The target is a PilZ domain-containing protein from Rhodospirillaceae.

Target sequence: MNLTISGREPRRWSRQTCGSEGVLASEAGEVPVTMLDASRGGFKLRFTPDPLALGMLTPLPRDLHVITASQQIYPSTVLWIKDGLAGCRFYQHQSLDDIAILMTSPFRLQPLDMPV

Starting nanobody, numbered sequentially along the chain: QVQLVESGGGLVQAGDSLRLSCAASGRTDDLLAMAWFRQAPGKEREFVAAILLFSGRTYYADSVRGRFTISKDNAKNTVNLRMNSLKSEDTAIYYCAAVSIYNLRLTRSTSSFDYWGQGTQVTVSS

This is the structural model for those sequences.
Amino acid sequence: MNLTISGREPRRWSRQTCGSEGVLASEAGEVPVTMLDASRGGFKLRFTPDPLALGMLTPLPRDLHVITASQQIYPSTVLWIKDGLAGCRFYQHQSLDDIAILMTSPFRLQPLDMPV
Amino acid sequence: QVQLVESGGGLVQAGDSLRLSCAASGRTDDLLAMAWFRQAPGKEREFVAAILLFSGRTYYADSVRGRFTISKDNAKNTVNLRMNSLKSEDTAIYYCAAVSIYNLRLTRSTSSFDYWGQGTQVTVSS
């Protein structure tokens, strides 16, 4: 008689609840991105590092707008990129309410440049 | 509302250097970028240089790249244009321009800019 309790590992939920889905978009096209976390001063993005995405996020530092579905605009700068992650800083510190919106709602990133 | 005031224009000889300044006042915390444009007699107003105020990233017309330098003074909401190796074709009225952080289509066109100064004359004699 073998009395064995099934060893089912409980799922670990350390940081999986972070992230809202958005798009990084320009005249060249659109790629999906995820906002992994955000604070009053900045946020972190995850993206697939293909040439389209890298072209929109570089050269560093790269200014961009974060735009919500309600058309709120958060000017920001991409400061670093590593392994499909990007670290970004807001021009101005944001309220906690705005951070909550960014972390729970769809958003759009629009890179800034000055084409001719 | 934002007000832009240019200074530093004048008459110089070819090869000289000159420094233009643009002081911004009013609701300047809503500005995304500042730029210089110029207009020679009989020509359209053309882009010279711009700076994104937060990152400091700069842009130049090909005709001035390497000779002109745009910079900002963080403490004074002032943008400067240092013009070296001036040529007679640099003779123009130089205009300061600025654009709001809410501008979703930023280009080097005059139509992208929300605020304008009255201009300062630069004359380069040979």

Every structure and binding effect here is computed; nothing has been measured.

## Mutant 1

Do Arg57Trp and Tyr102Val compromise binding? In the binder's CDR2, Arg57 hydrogen-bonds to the backbone of target Pro59, while Tyr102 in CDR3 rests against target Ile73.

Prediction: Yes, binding is compromised. No reliable complex emerges, and either mutation could be responsible. The starting design remains the current lead.

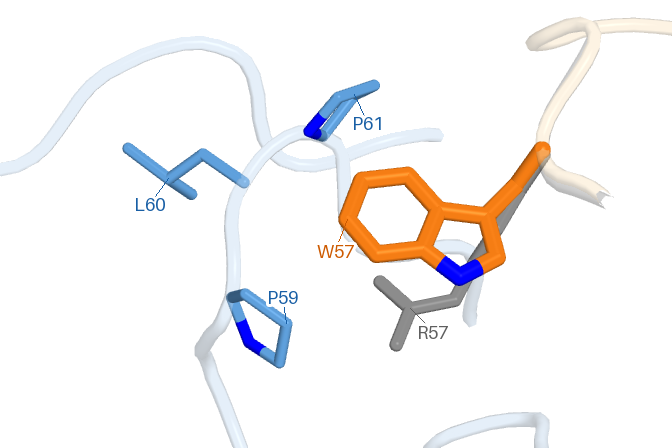
Arg57Trp overlaid on the earlier pose, with the old side chain gray, the new one orange, and target Pro59, Leu60 and Pro61 blue. Dashes in these pictures mark polar contacts in a single prediction; the description keeps to bonds found in a majority of the models.

## Mutant 2

What does Thr107Tyr do to binding? Thr107, in CDR3, leans on the target's Pro115.

Prediction: Binding becomes weaker, so threonine stays. The pose is uncertain, but an aromatic ring may be too bulky here.

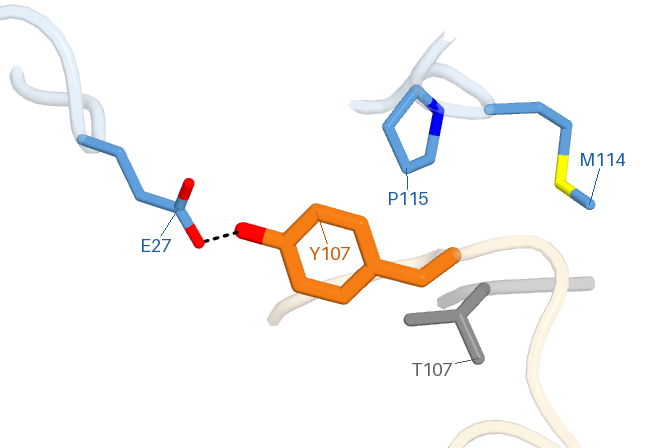
Thr107Tyr near target Glu27, Met114 and Pro115.

## Mutant 3

Does Ser55Asn weaken binding? Ser55, in CDR2, touches target Pro61 and hydrogen-bonds to target Asp63.

Prediction: Yes, and serine is kept. The mutant cannot be placed reliably. Asparagine can also donate hydrogen bonds, but perhaps reaches too far.

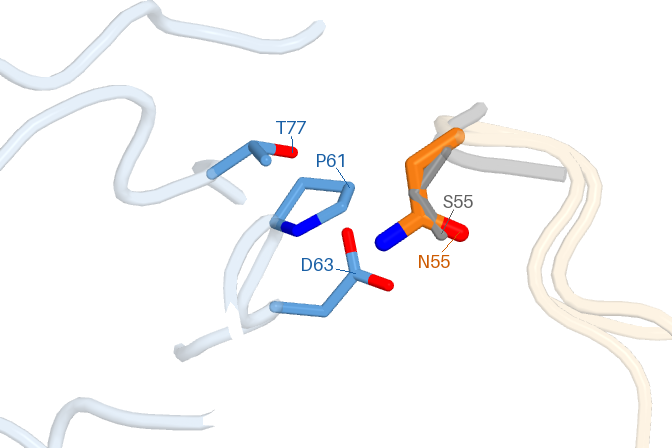
Ser55Asn overlaid on the earlier pose, beside target Pro61, Asp63 and Thr77.

## Mutant 4

Is binding compromised by Tyr59Trp? The binder's Tyr59 hydrogen-bonds to target Asp113 and lies against target Met114.

Prediction: It is, and the lead stands. No dependable pose results. Tryptophan is larger and lacks the hydroxyl that probably engages the aspartate.

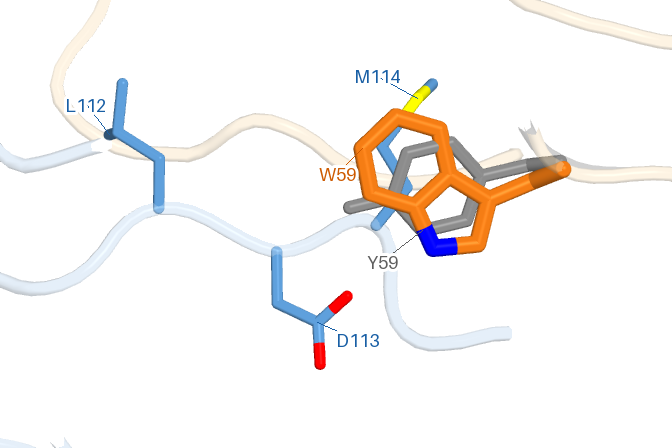
Tyr59Trp overlaid on the earlier pose, beside target Leu112, Asp113 and Met114.

## Mutant 5

What consequence do Leu32Ile and Arg105Lys have? Leu32, in CDR1, nestles against target Tyr91 and Leu112, while Arg105 in CDR3 grazes target Glu27.

Prediction: Binding weakens, and both are dropped. The changes are conservative, and without a trustworthy pose the cause is unclear.

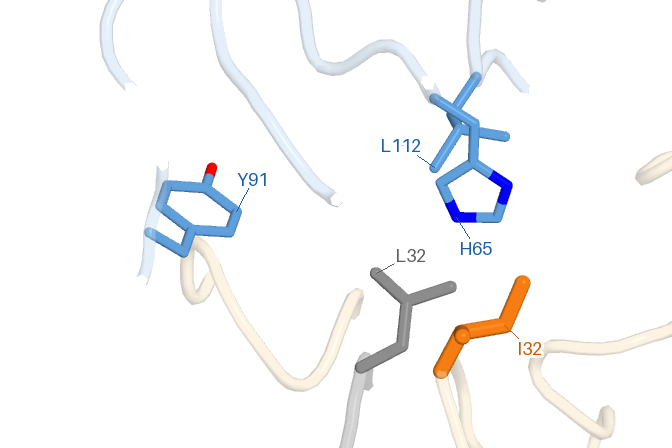
Leu32Ile among target His65, Tyr91 and Leu112.

## Mutant 6

Does Ile101Met weaken binding? Ile101, in CDR3, contacts target Pro75 and hydrogen-bonds through its backbone to target His65.

Prediction: No, it strengthens it, and this becomes the current lead. Methionine keeps those contacts and adds target Tyr91, while the binder's Tyr102 gains Pro75. A longer, unbranched side chain probably fills this hydrophobic patch better.

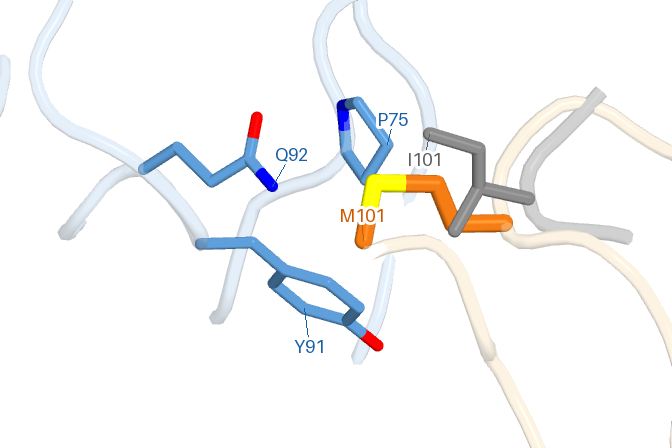
Ile101Met with target Pro75, Tyr91 and Gln92.

## Mutant 7

Do Tyr102Ser and Phe113Asn compromise binding? In CDR3, Tyr102 covers target Ile73 and Pro75, and Phe113 meets target Met114.

Prediction: Yes, severely, so neither is kept. The complex is poorly defined. Small polar residues likely leave these nonpolar surfaces uncovered, though the two effects cannot be separated.

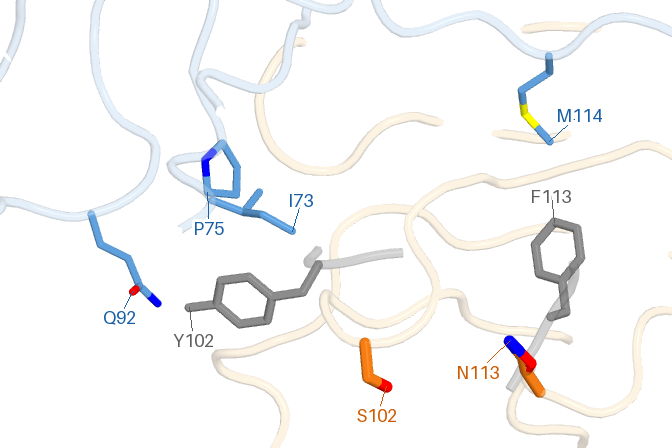
Tyr102Ser and Phe113Asn overlaid on the earlier pose, with target Ile73, Pro75, Gln92 and Met114.

## Mutant 8

How do Leu52Tyr and Phe54Arg affect binding? In CDR2, Leu52 touches target Asp63, and Phe54 lies on target Thr77 and Tyr91.

Prediction: Binding becomes much stronger, and both join the lead. Tyr52 spans target Asp63, Leu112, Asp113 and Met114, hydrogen-bonding to the Asp113 backbone. Arg54 gives up Thr77 but stays on Tyr91 and hydrogen-bonds to its backbone. Nearby, framework Phe47 gains target Met114 as the binder's Phe113 loses it. Wider packing and new hydrogen bonds plausibly explain the pair's advantage.

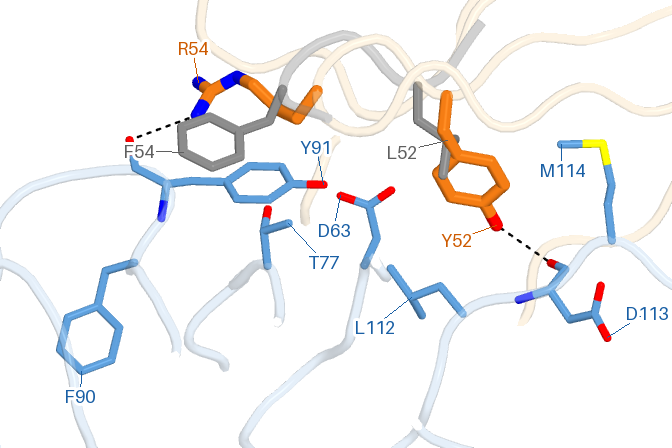
Leu52Tyr and Phe54Arg with target Asp63, Thr77, Tyr91 and Leu112 to Met114.

## Mutant 9

Do Tyr52Ala and Met101Tyr weaken binding? Tyr52 links target Asp63 to the Leu112–Met114 loop, and Met101 now contacts target Pro75, Tyr91 and Gln92.

Prediction: Yes, greatly, and the lead is unchanged. No convincing pose appears. Alanine may leave a gap, the rigid ring at 101 may crowd its site, or both.

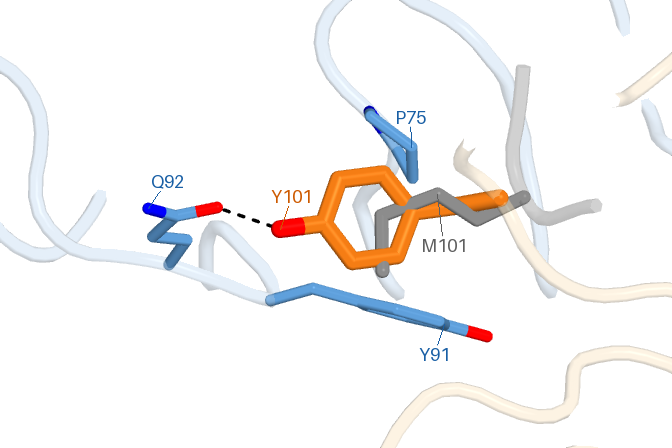
Met101Tyr beside target Pro75, Tyr91 and Gln92.

## Mutant 10

Does Leu106Trp compromise binding? Leu106, in CDR3, presses against target Met114.

Prediction: Yes, heavily, so leucine stays. The geometry is unresolved, but other binder residues already surround Met114, probably leaving little room for tryptophan.

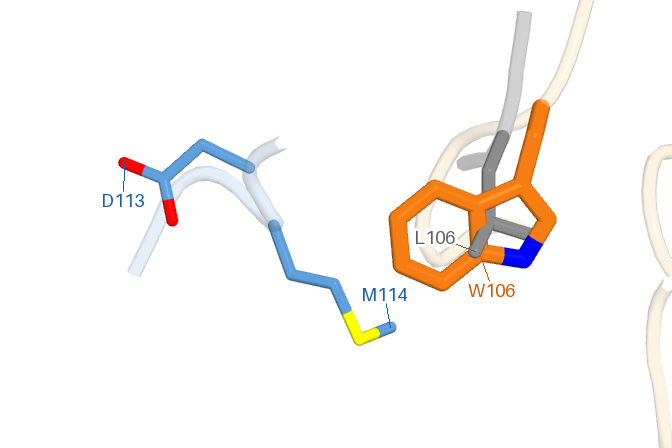
Leu106Trp near target Asp113 and Met114.

## Mutant 11

What is the effect of Ser55Tyr? Ser55 still sits against target Pro61 and hydrogen-bonds to target Asp63.

Prediction: Binding becomes much weaker, and serine remains. As with asparagine, no reliable pose forms, suggesting a tight spot.

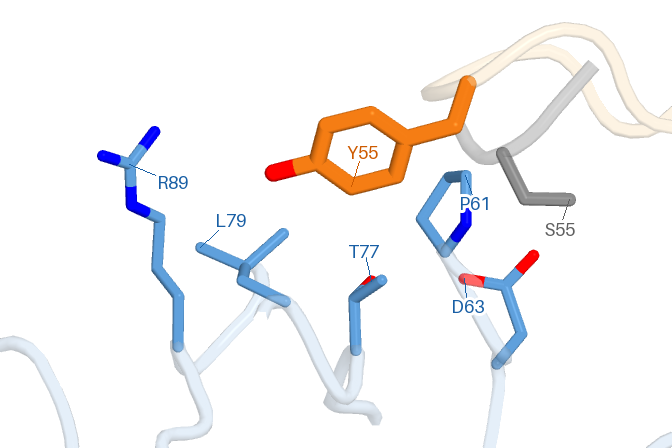
Ser55Tyr among target Pro61, Asp63, Thr77, Leu79 and Arg89.

## Mutant 12

Is binding weakened by Leu32Val and Ala50Trp? Leu32 contacts target Tyr91 and Leu112, and Ala50 in CDR2 tucks against target Met114.

Prediction: Yes, sharply, and both are discarded. The binder's placement is uncertain. Tryptophan could collide with Met114, or valine, branched near the backbone like isoleucine, could fit poorly.

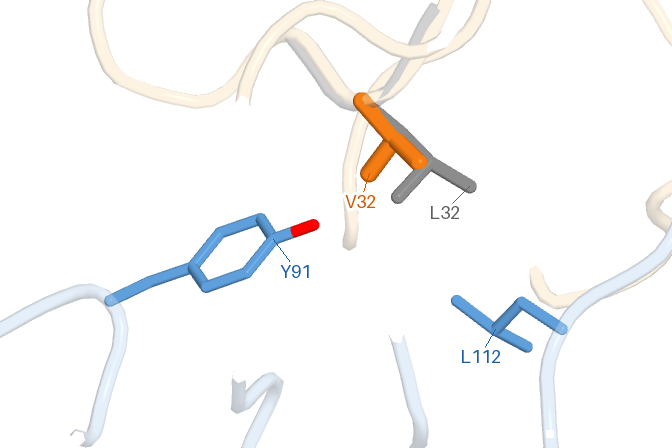
Leu32Val overlaid on the earlier pose, beside target Tyr91 and Leu112.

## Mutant 13

Do Tyr52Leu and Tyr102Gly compromise binding? Tyr52 grips the target's Leu112–Met114 loop, and Tyr102 covers target Ile73 and Pro75.

Prediction: Yes, severely, so both tyrosines stay. No credible complex results. Leucine was tolerated in the starting design but lacks tyrosine's reach and hydroxyl, and glycine has no side chain to pack. Either could contribute.

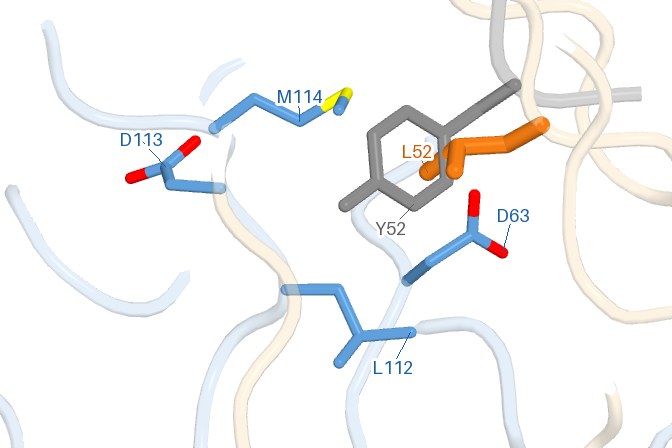
Tyr52Leu with target Asp63, Leu112, Asp113 and Met114.

## Mutant 14

What happens to binding with Ser55Gly and Tyr102Lys? Ser55 engages target Pro61 and Asp63, while Tyr102 rests on target Ile73 and Pro75.

Prediction: It becomes much weaker, and the lead holds. Gly55 hydrogen-bonds to Asp63 through its backbone but loses Pro61, and Lys102 only brushes Ile73. The binder's Arg57 and Met101 also lose their hydrogen bonds to target Pro59 and His65. Poorer packing may loosen both binder loops.

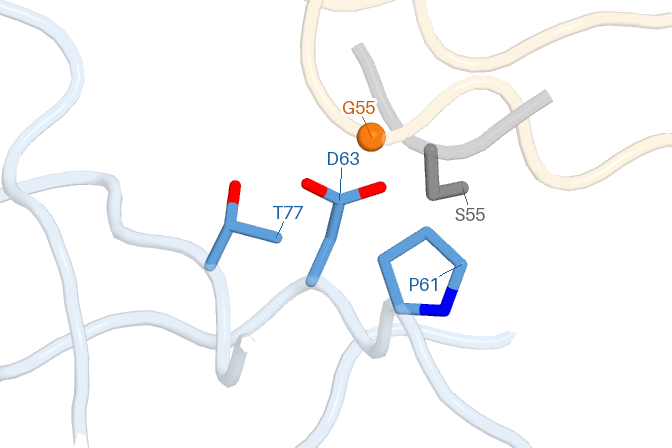
Ser55Gly near target Pro61, Asp63 and Thr77.

## Mutant 15

Do Asp29Asn and Arg108Gln weaken binding? Asp29, in CDR1, skims target Gln92. Arg108, in CDR3, lies along target Met114 to Val116, hydrogen-bonding to the Met114 and Pro115 backbones.

Prediction: No, they strengthen it, and both enter the lead. The contacts are unchanged and do not explain the gain, though they suggest position 108 needs no positive charge.

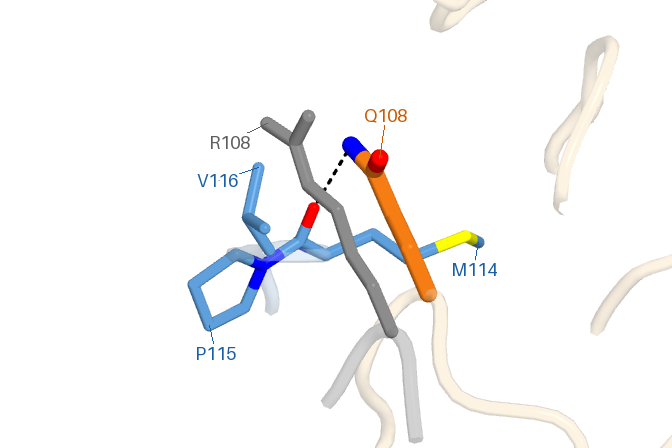
Arg108Gln alongside target Met114, Pro115 and Val116.

## Mutant 16

Does Tyr52Glu compromise binding? Tyr52 sits among target Asp63, Leu112, Asp113 and Met114, hydrogen-bonding to the Asp113 backbone.

Prediction: Yes, drastically, so tyrosine stays. No stable placement is found. Like alanine and leucine, glutamate probably cannot replace the ring's packing, and its negative charge may also repel the aspartates.

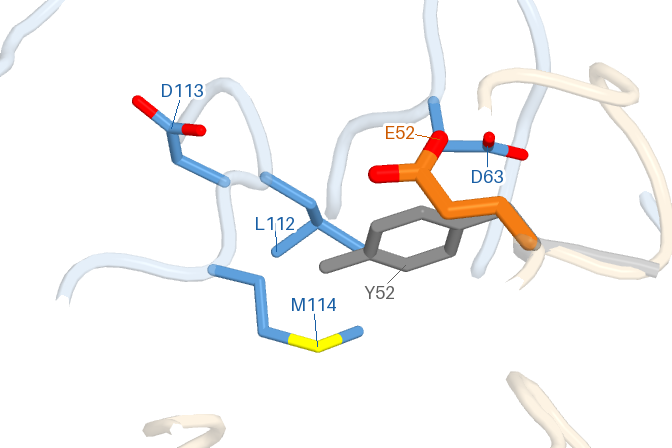
Tyr52Glu overlaid on the earlier pose, with target Asp63, Leu112, Asp113 and Met114.

## Mutant 17

What consequence does Asn103Lys have for binding? Asn103, in CDR3, makes only glancing contact with target His65.

Prediction: Binding becomes stronger, and this is the new lead. Lysine is just as peripheral, but the binder's Phe113 regains target Met114. A subtle shift in CDR3 is possible, though the contacts offer no firm explanation.

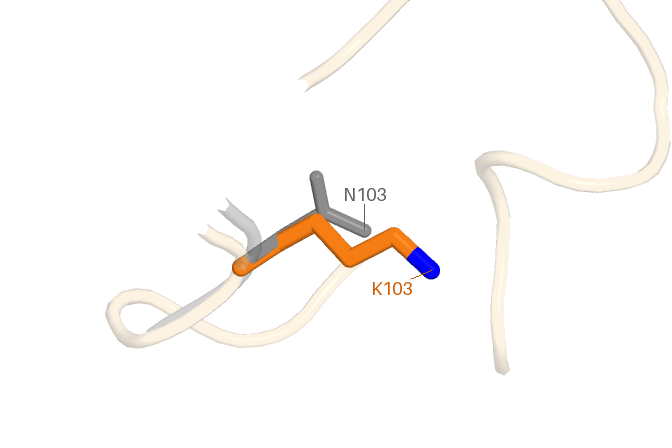
Asn103Lys, with no target residue close enough to be drawn.

## What the target wants

The best design overall is mutant 17, carrying Asp29Asn, Leu52Tyr, Phe54Arg, Ile101Met, Asn103Lys and Arg108Gln. It has a confidently modelled interface and is predicted to bind much more strongly than the starting nanobody.

Final sequence: QVQLVESGGGLVQAGDSLRLSCAASGRTNDLLAMAWFRQAPGKEREFVAAIYLRSGRTYYADSVRGRFTISKDNAKNTVNLRMNSLKSEDTAIYYCAAVSMYKLRLTQSTSSFDYWGQGTQVTVSS

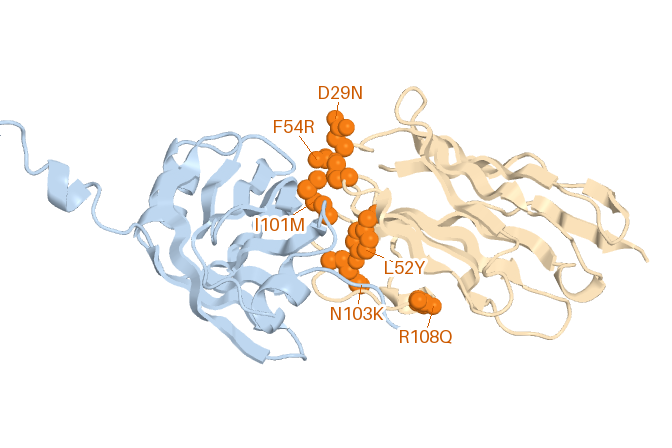
The final complex, with the target pale blue, the binder pale orange and the mutated side chains as orange spheres.

The predictions favor a close fit around the target's Leu112–Val116 loop. The binder's Phe47, Ala50, Tyr52, Tyr59, Leu106, Gln108 and Phe113 all gather on target Met114. Tyrosines at 52 and 59 supply both packing and hydrogen bonds to target Asp113, while Thr107 and Gln108 follow the end of the loop.

On the target's Ile73, Pro75 and Tyr91 patch, the predictions favor flexible, hydrophobic methionine at binder position 101 and, judging only from paired mutations, tyrosine at 102 and leucine at 32. Polar groups suit positions with a partner in reach: small Ser55 for target Asp63, Arg54 for the target's Tyr91 backbone, and Arg105, which forms a salt bridge with target Glu27 in the final model.

The predictions argue against extra bulk at binder positions 55, 59, 106 and 107, and possibly 50. They also disfavor giving up the rings at 52 and 102, above all for an acidic residue at 52, between the target's aspartates.